Side-chain requirements of a minibinder against a Macrococcus DUF1871 family protein

The site on this Macrococcus DUF1871 family protein mixes acidic side chains with exposed aromatic rings and methionines. A binder must cover the nonpolar surface while leaving the neighbouring carboxylates either solvated or paired with polar partners. All structures and outcomes here are computed rather than measured.

Target sequence: MNADFNIELYKLLAGWNPMNFEDVTMGDQEIYDCMDIIHQKYDRDKTVKRIQQIYQFSFDQHLASADINRILNEVDHLNQQCML

Starting binder sequence: NPEIKRKVDPGAIPIMIAFKIMLQERMKEILERGIGSEKQKEDIRFLLKINEPSIQRLIKLVAEAAAQ

The two are predicted to dock like this:
């Protein structure tokens, strides 16, 4: 069991690194915003749209919904490990 | 990518510093208690290594802006 879900969630999002930063901490503001959205427990479609908007605002980058859905599937897997 | 231009919300920088400090303190606690697999501890050591200079950089930016 992982004792701290937020550390694992940060690691997962930093590893995703959709902007391809060499220093992944350059994306930490967006990671924080994504973690906040994920903690809100909105339905999947709303969560995808909100994450897409985060990166659009910061970088004028449109992330494909399929890519966001893939990382959210990893978040779901992480939740299963930590919840049980 | 160093060529990517970021739009910045200036009010967000202190909040991000607080977030990063909170993660740092929890990660230190986990290592001090020795809890977790070898892989989990290795990952935490890496995160501590990259997070510490990132925190210092952000604190400097806030301090420099305040001196303006």

The 68-residue binder has an N-terminal loop and two helices. The loop lies against target F57 to D60, helix 1 against target I7, Y10, D28 and Y32, and helix 2 against target Y10, K11, D23 and T25. Every substitution is in the binder, and each trial is built on and compared with the running best, initially the starting design.

In trial 1, the predicted change in binding for I4P/K20Y/Q40Y is a large decrease. Binder K20 in helix 1 forms a salt bridge with target D28, which tyrosine cannot reproduce, whereas I4 in the loop and Q40 in helix 2 make little contact. The lost charge pair is a plausible cause, but the variant cannot be placed reliably on the target.

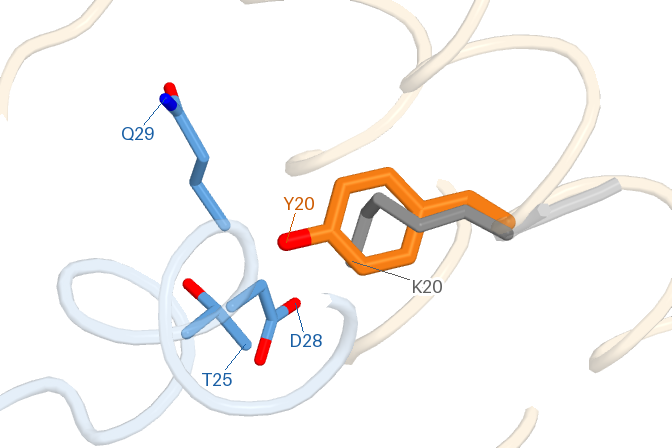
K20Y overlaid on the earlier pose, with the old side chain gray, the new one orange and target T25, D28 and Q29 blue. These views use one predicted model apiece and draw its polar contacts as dashes; some don't hold up in repeat predictions, and the text doesn't count them.

In the R6V/I50S variant of trial 2, predicted recognition of the target is poorer. Loop residue R6 pairs with target E30 and hydrogen-bonds to the backbone of target M26. Valine gives up both interactions, although it lies against target F59 and D60 and makes a backbone hydrogen bond to S58. In helix 2, serine hardly reaches target T25, which binder I50 covers. Either loss could contribute.

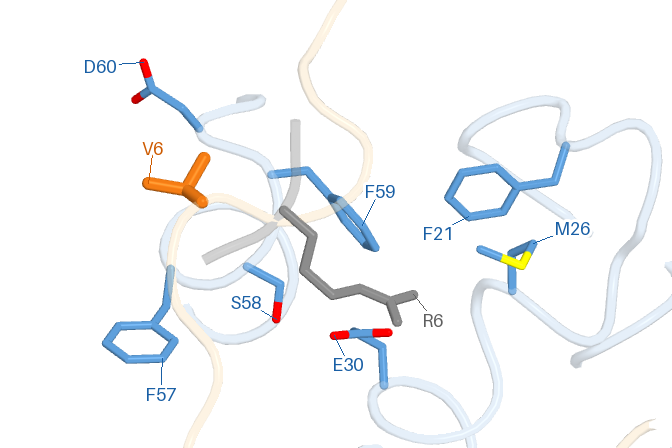
R6V with target M26, E30, S58, F59 and D60.

The complex with K7M/F19W, in trial 3, is predicted to be far weaker than that with the running best. No dependable binding mode emerges. Methionine cannot keep the salt bridge from binder loop residue K7 to target D60, and tryptophan may be too bulky where F19 of helix 1 meets target Y32 and M35.

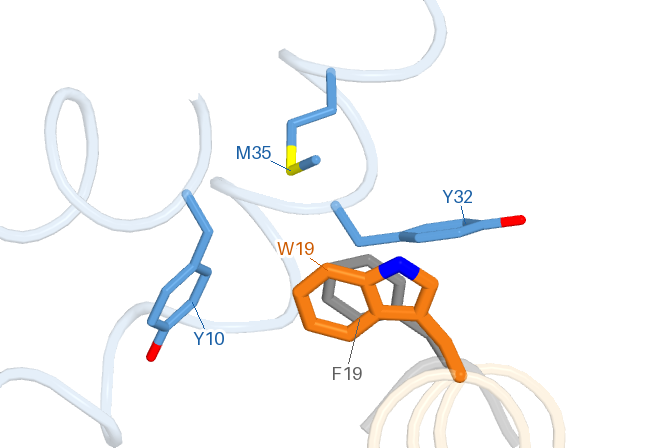
F19W overlaid on the earlier pose, with target Y10, Y32 and M35.

For I15K/F19N, in trial 4, computed binding increases. In helix 1, position 15 exchanges nonpolar contact with target Y32 for a salt bridge to target D36, while N19 retains Y32 but no longer reaches target M35. Binder R57 also loses its links to target D23 and T25. The new charge pair may outweigh these losses, though neither substitution is tested alone. Both are carried forward.

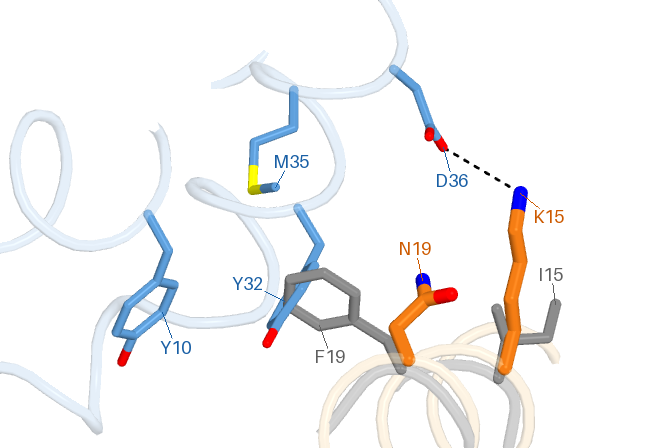
F19N and I15K with target Y10, Y32, M35 and D36.

In the D9N/K20F variant of trial 5, modelled recognition is much poorer. Binder D9 in the loop only grazes target Q29, whereas K20 pairs with target D28 and now also rests on target Y32. Removing the lysine seems the likelier cause, but the variant's placement is too uncertain to confirm this.

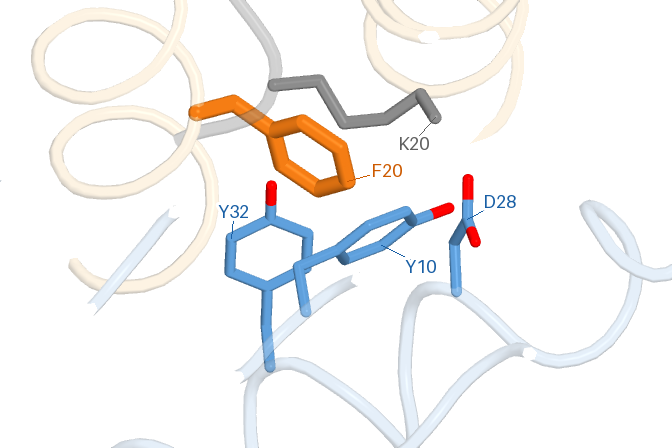
K20F with target Y10, D28 and Y32.

The K20I/R26L/M27Y variant of trial 6 is predicted to bind far less tightly than the running best. Helix 1 gives up the charges that pair K20 with target D28 and R26 with target D4, and a rigid ring replaces the flexible methionine against target I7. Without a well-defined complex, the effects of charge and shape cannot be separated.

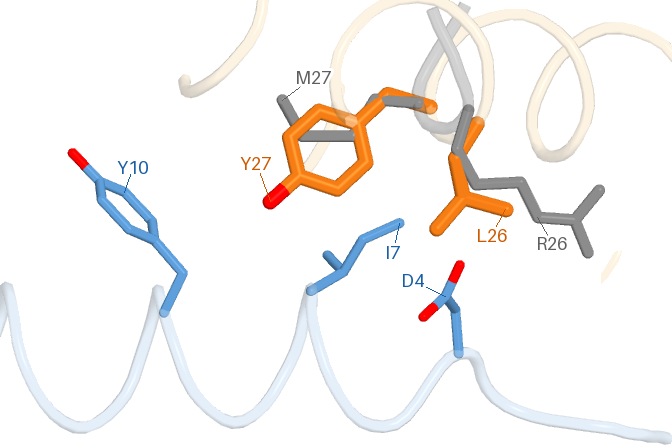
R26L and M27Y overlaid on the earlier pose, with target D4, I7 and Y10.

In trial 7, K20A/Q40A/N51L gives a large decrease in predicted binding. Binder A20 still touches target Y32 but cannot pair with target D28. In helix 2, L51 loses the hydrogen bond and packing that asparagine provides to target Y10, while position 40 has little contact to lose. New contacts elsewhere, including a hydrogen bond from binder S54 to target D28, apparently do not compensate.

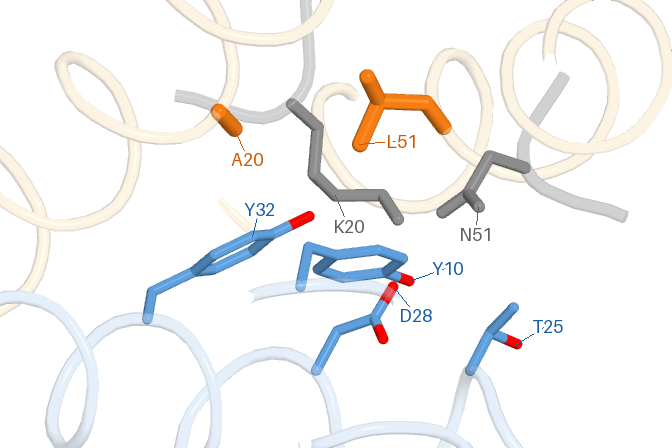
N51L and K20A with target Y10, T25, D28 and Y32.

In the I4M/R26M variant of trial 8, predicted recognition is much poorer. In the running best, loop residue I4 sits against target F21 and F59, and binder R26 pairs with target D4 while lying along target I7. Methionine can mimic the aliphatic stem of arginine but not its charge. This may explain the result, although no reliable complex is obtained and the loop substitution could also contribute.

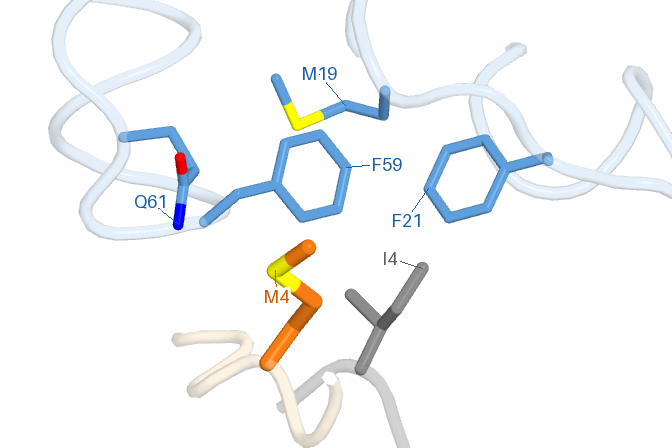
I4M with target M19, F21, F59 and Q61.

The complex with K20F/I50L, in trial 9, is expected to be far weaker than that with the running best. Phenylalanine again removes the charge facing target D28, while leucine changes only the branching of the helix 2 side chain at target T25. The resulting geometry is unresolved, but the parallel with trial 5 suggests that K20F is poorly tolerated in this background.

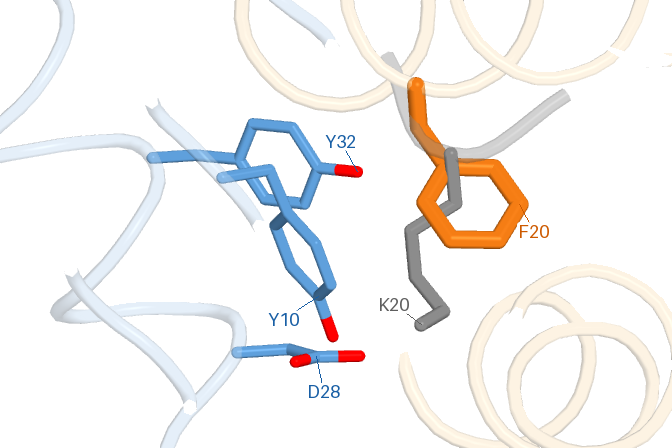
K20F beside target Y10, D28 and Y32.

For I4P/K20F, in trial 10, computed binding falls sharply. Besides the loss of the salt bridge to target D28, proline constrains the loop where binder I4 meets target F21 and F59. The variant has no trustworthy placement, and since other K20F variants also fare badly, the cost of proline itself is unknown.

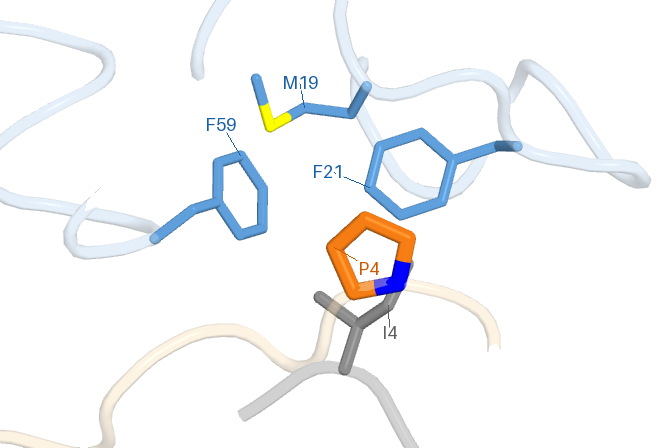
I4P with target M19, F21 and F59.

In the L23R/I50S variant of trial 11, modelled recognition is much poorer. Binder L23 in helix 1 nestles among target N6, I7 and Y10, where arginine would probably bury a charge. Serine also removes nonpolar surface facing target T25, as in trial 2. Both explanations are tentative because the variant finds no clear binding mode.

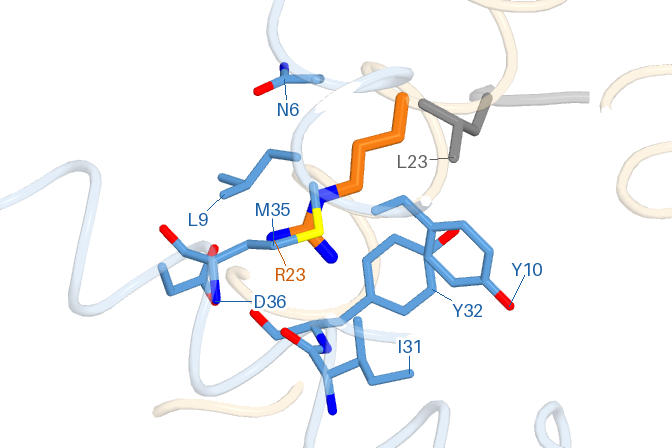
L23R overlaid on the earlier pose, with target N6, Y10, Y32 and M35.

The N19F/K20F/P53K variant of trial 12 is predicted to bind more tightly than the running best. The restored binder F19 reaches target M35 as well as Y32, and F20 trades its predecessor's salt bridge for packing across target Y10, D28 and Y32. In helix 2, where proline makes no lasting contact, K53 pairs with target D23 and lies against T25. Binder K15 loses its bridge to target D36, and binder I50 moves from target T25 toward Y10. K20F may be accepted here because adjacent rings form a continuous nonpolar patch, because K53 supplies another charged anchor, or both. All three substitutions are carried forward.

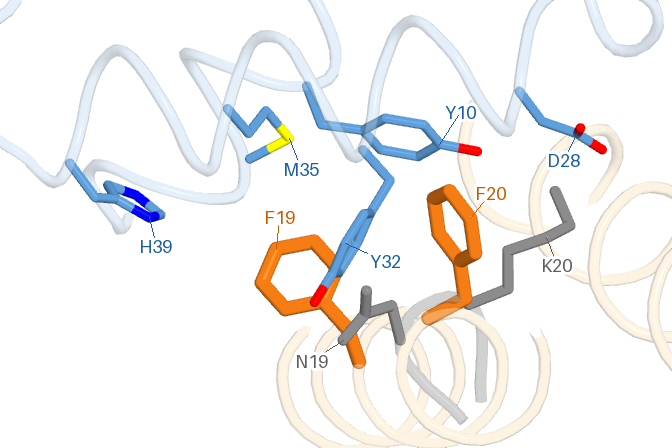
K20F and N19F with target Y10, D28, Y32 and M35.

In trial 13, the predicted change in binding for I50A/R57V is a large decrease. Alanine is too short to keep the contacts of binder I50 with target Y10 and V24. Further along helix 2, valine loses both the salt bridge that R57 now makes to target D28 and its hydrogen bond to the target T25 backbone. With K20 gone, this arginine may matter more as a partner for D28.

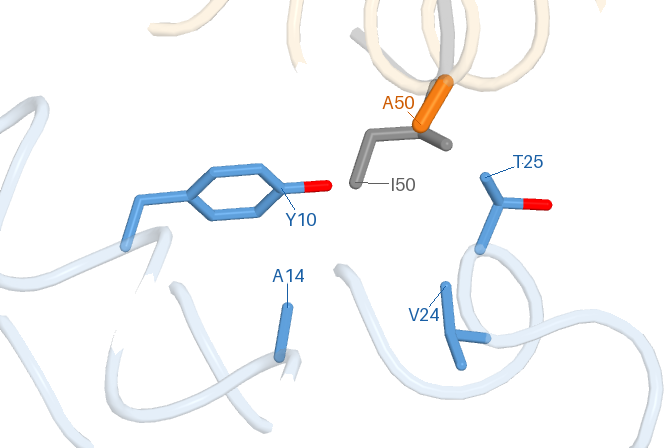
I50A with target Y10, A14, V24 and T25.

In the I50L/A66L variant of trial 14, predicted recognition is better. Binder L50 covers target V24 and T25 in place of Y10 and V24, while position 66, near the end of helix 2, stays clear of the target. The binder loop also gains contacts, N1 with the target E22 backbone, P2 with target M19 and K5 with target F59, which local packing does not readily explain. Both substitutions are carried forward.

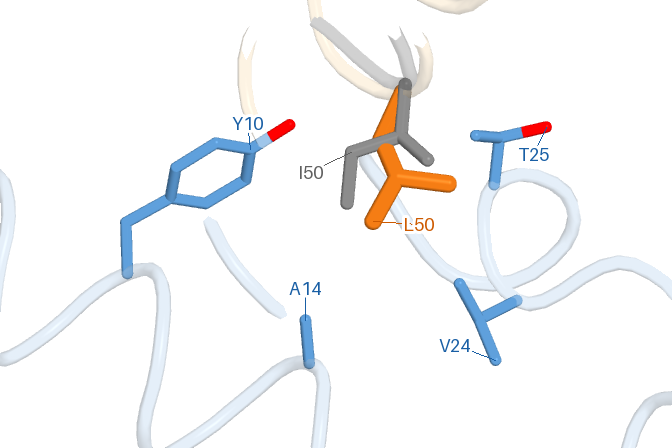
I50L with target Y10, A14, V24 and T25.

The complex with L50I/K53P/A63K, in trial 15, is modelled as far weaker than that with the running best. Isoleucine keeps target T25 but loses V24, proline abandons target D23 and T25, and position 63 in helix 2 makes no steady contact before or after. The binder shifts, and its N-terminus releases target M19, F21 and E22. This suggests that L50, K53 or both help to seat it.

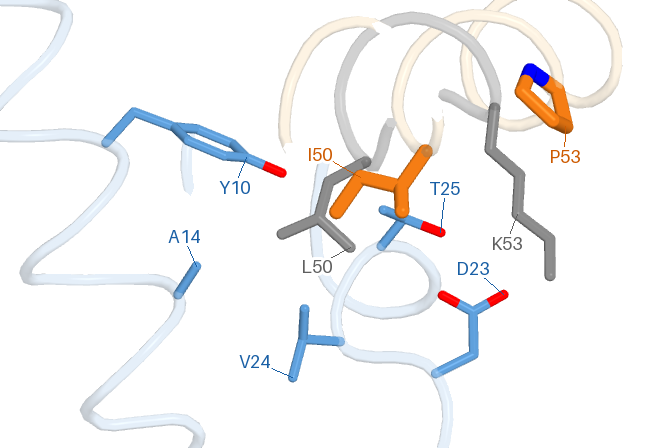
L50I and K53P with target D23, V24 and T25.

For N1M/M16Q/K53H, in trial 16, computed binding decreases greatly. Binder M1 loses the contacts of asparagine with target F21 and E22. In helix 1, Q16 keeps the packing against target Q29 and Y32 and adds hydrogen bonds to target Q29 and D33. Binder H53 hydrogen-bonds to target D23 and T25 but forms no salt bridge. The added hydrogen bonds may not repay the lost charge pair, the released terminus and the cost of desolvating glutamine.

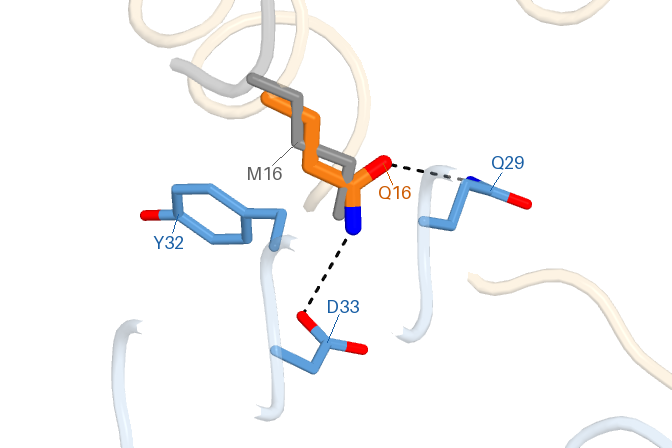
M16Q with target Q29, Y32 and D33.

In the P2K/D43E variant of trial 17, predicted recognition is poorer. Lysine leaves the patch of target M19 and F21 that binder P2 occupies, and binder N1 detaches with it. In helix 2, E43 preserves the salt bridge to target K11 but not the close packing. The loop seems the larger loss, though it is not isolated.

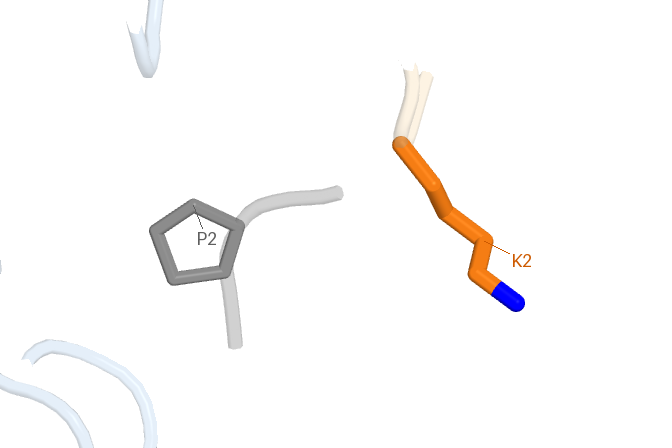
P2K, with the old binder overlaid on the new pose and no target residue near enough to draw.

The E3L/F19V variant of trial 18 is predicted to bind far less tightly than the running best. In the loop, L3 gains contact with target M26, where glutamate only brushes target S58 and F59, but neighbouring binder residues lose hydrogen bonds to target E22 and S58. Binder V19 retains target Y32 and falls short of M35. Because trial 4 tolerates the loss of M35, the cause may be the rearranged loop or a need for F19 specifically alongside F20.

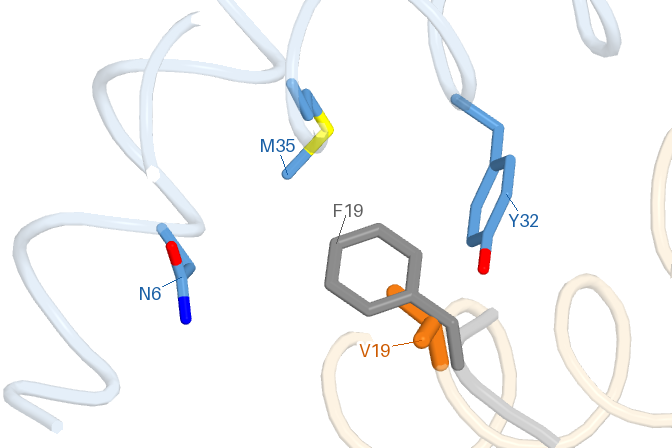
F19V with target N6, Y32 and M35.

The best design overall is that of trial 14. It differs from the start by I15K/K20F/I50L/P53K/A66L and is predicted to bind far better, with a confidently modelled interface.

Final binder sequence: NPEIKRKVDPGAIPKMIAFFIMLQERMKEILERGIGSEKQKEDIRFLLKLNEKSIQRLIKLVAEALAQ

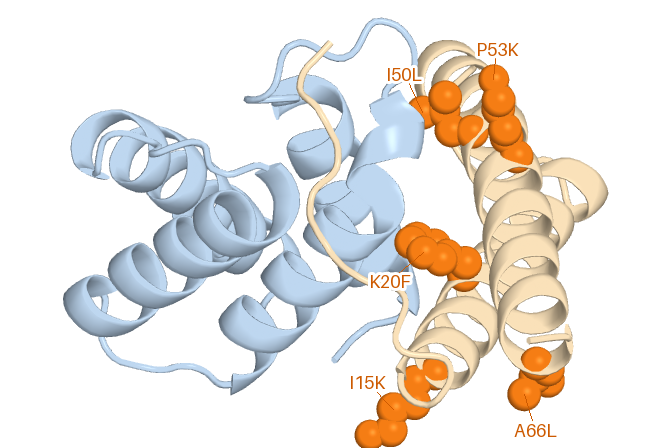
The final complex, with the target pale blue, the binder pale orange and side chains that differ from the start as orange spheres.

The predictions favor a nonpolar centre on helix 1 bordered by complementary charges. Binder M16, F19 and F20 surround target Y32, with the two rings extending to target M35 and Y10, while the aliphatic L23 and M27 cover target I7. At the border, positive side chains at binder positions 6, 26, 53 and 57 meet target E30, D4, D23 and D28, respectively, and binder D43 meets target K11. On helix 2, the favored arrangement has leucines at 47 and 50 against target Y10/K11 and V24/T25, and an asparagine at 51 hydrogen-bonded to target Y10. In the loop, binder N1, P2, I4 and K5 cover target M19, F21 and F59.

The predictions disfavor variants that shorten position 50, put a charge at 23, loosen the N-terminal loop or strip the target's carboxylates of their partners, although each of these is seen only alongside other substitutions. Binder position 20 depends most clearly on context, with lysine favored in the earlier designs and phenylalanine favored only in the company of F19 and K53.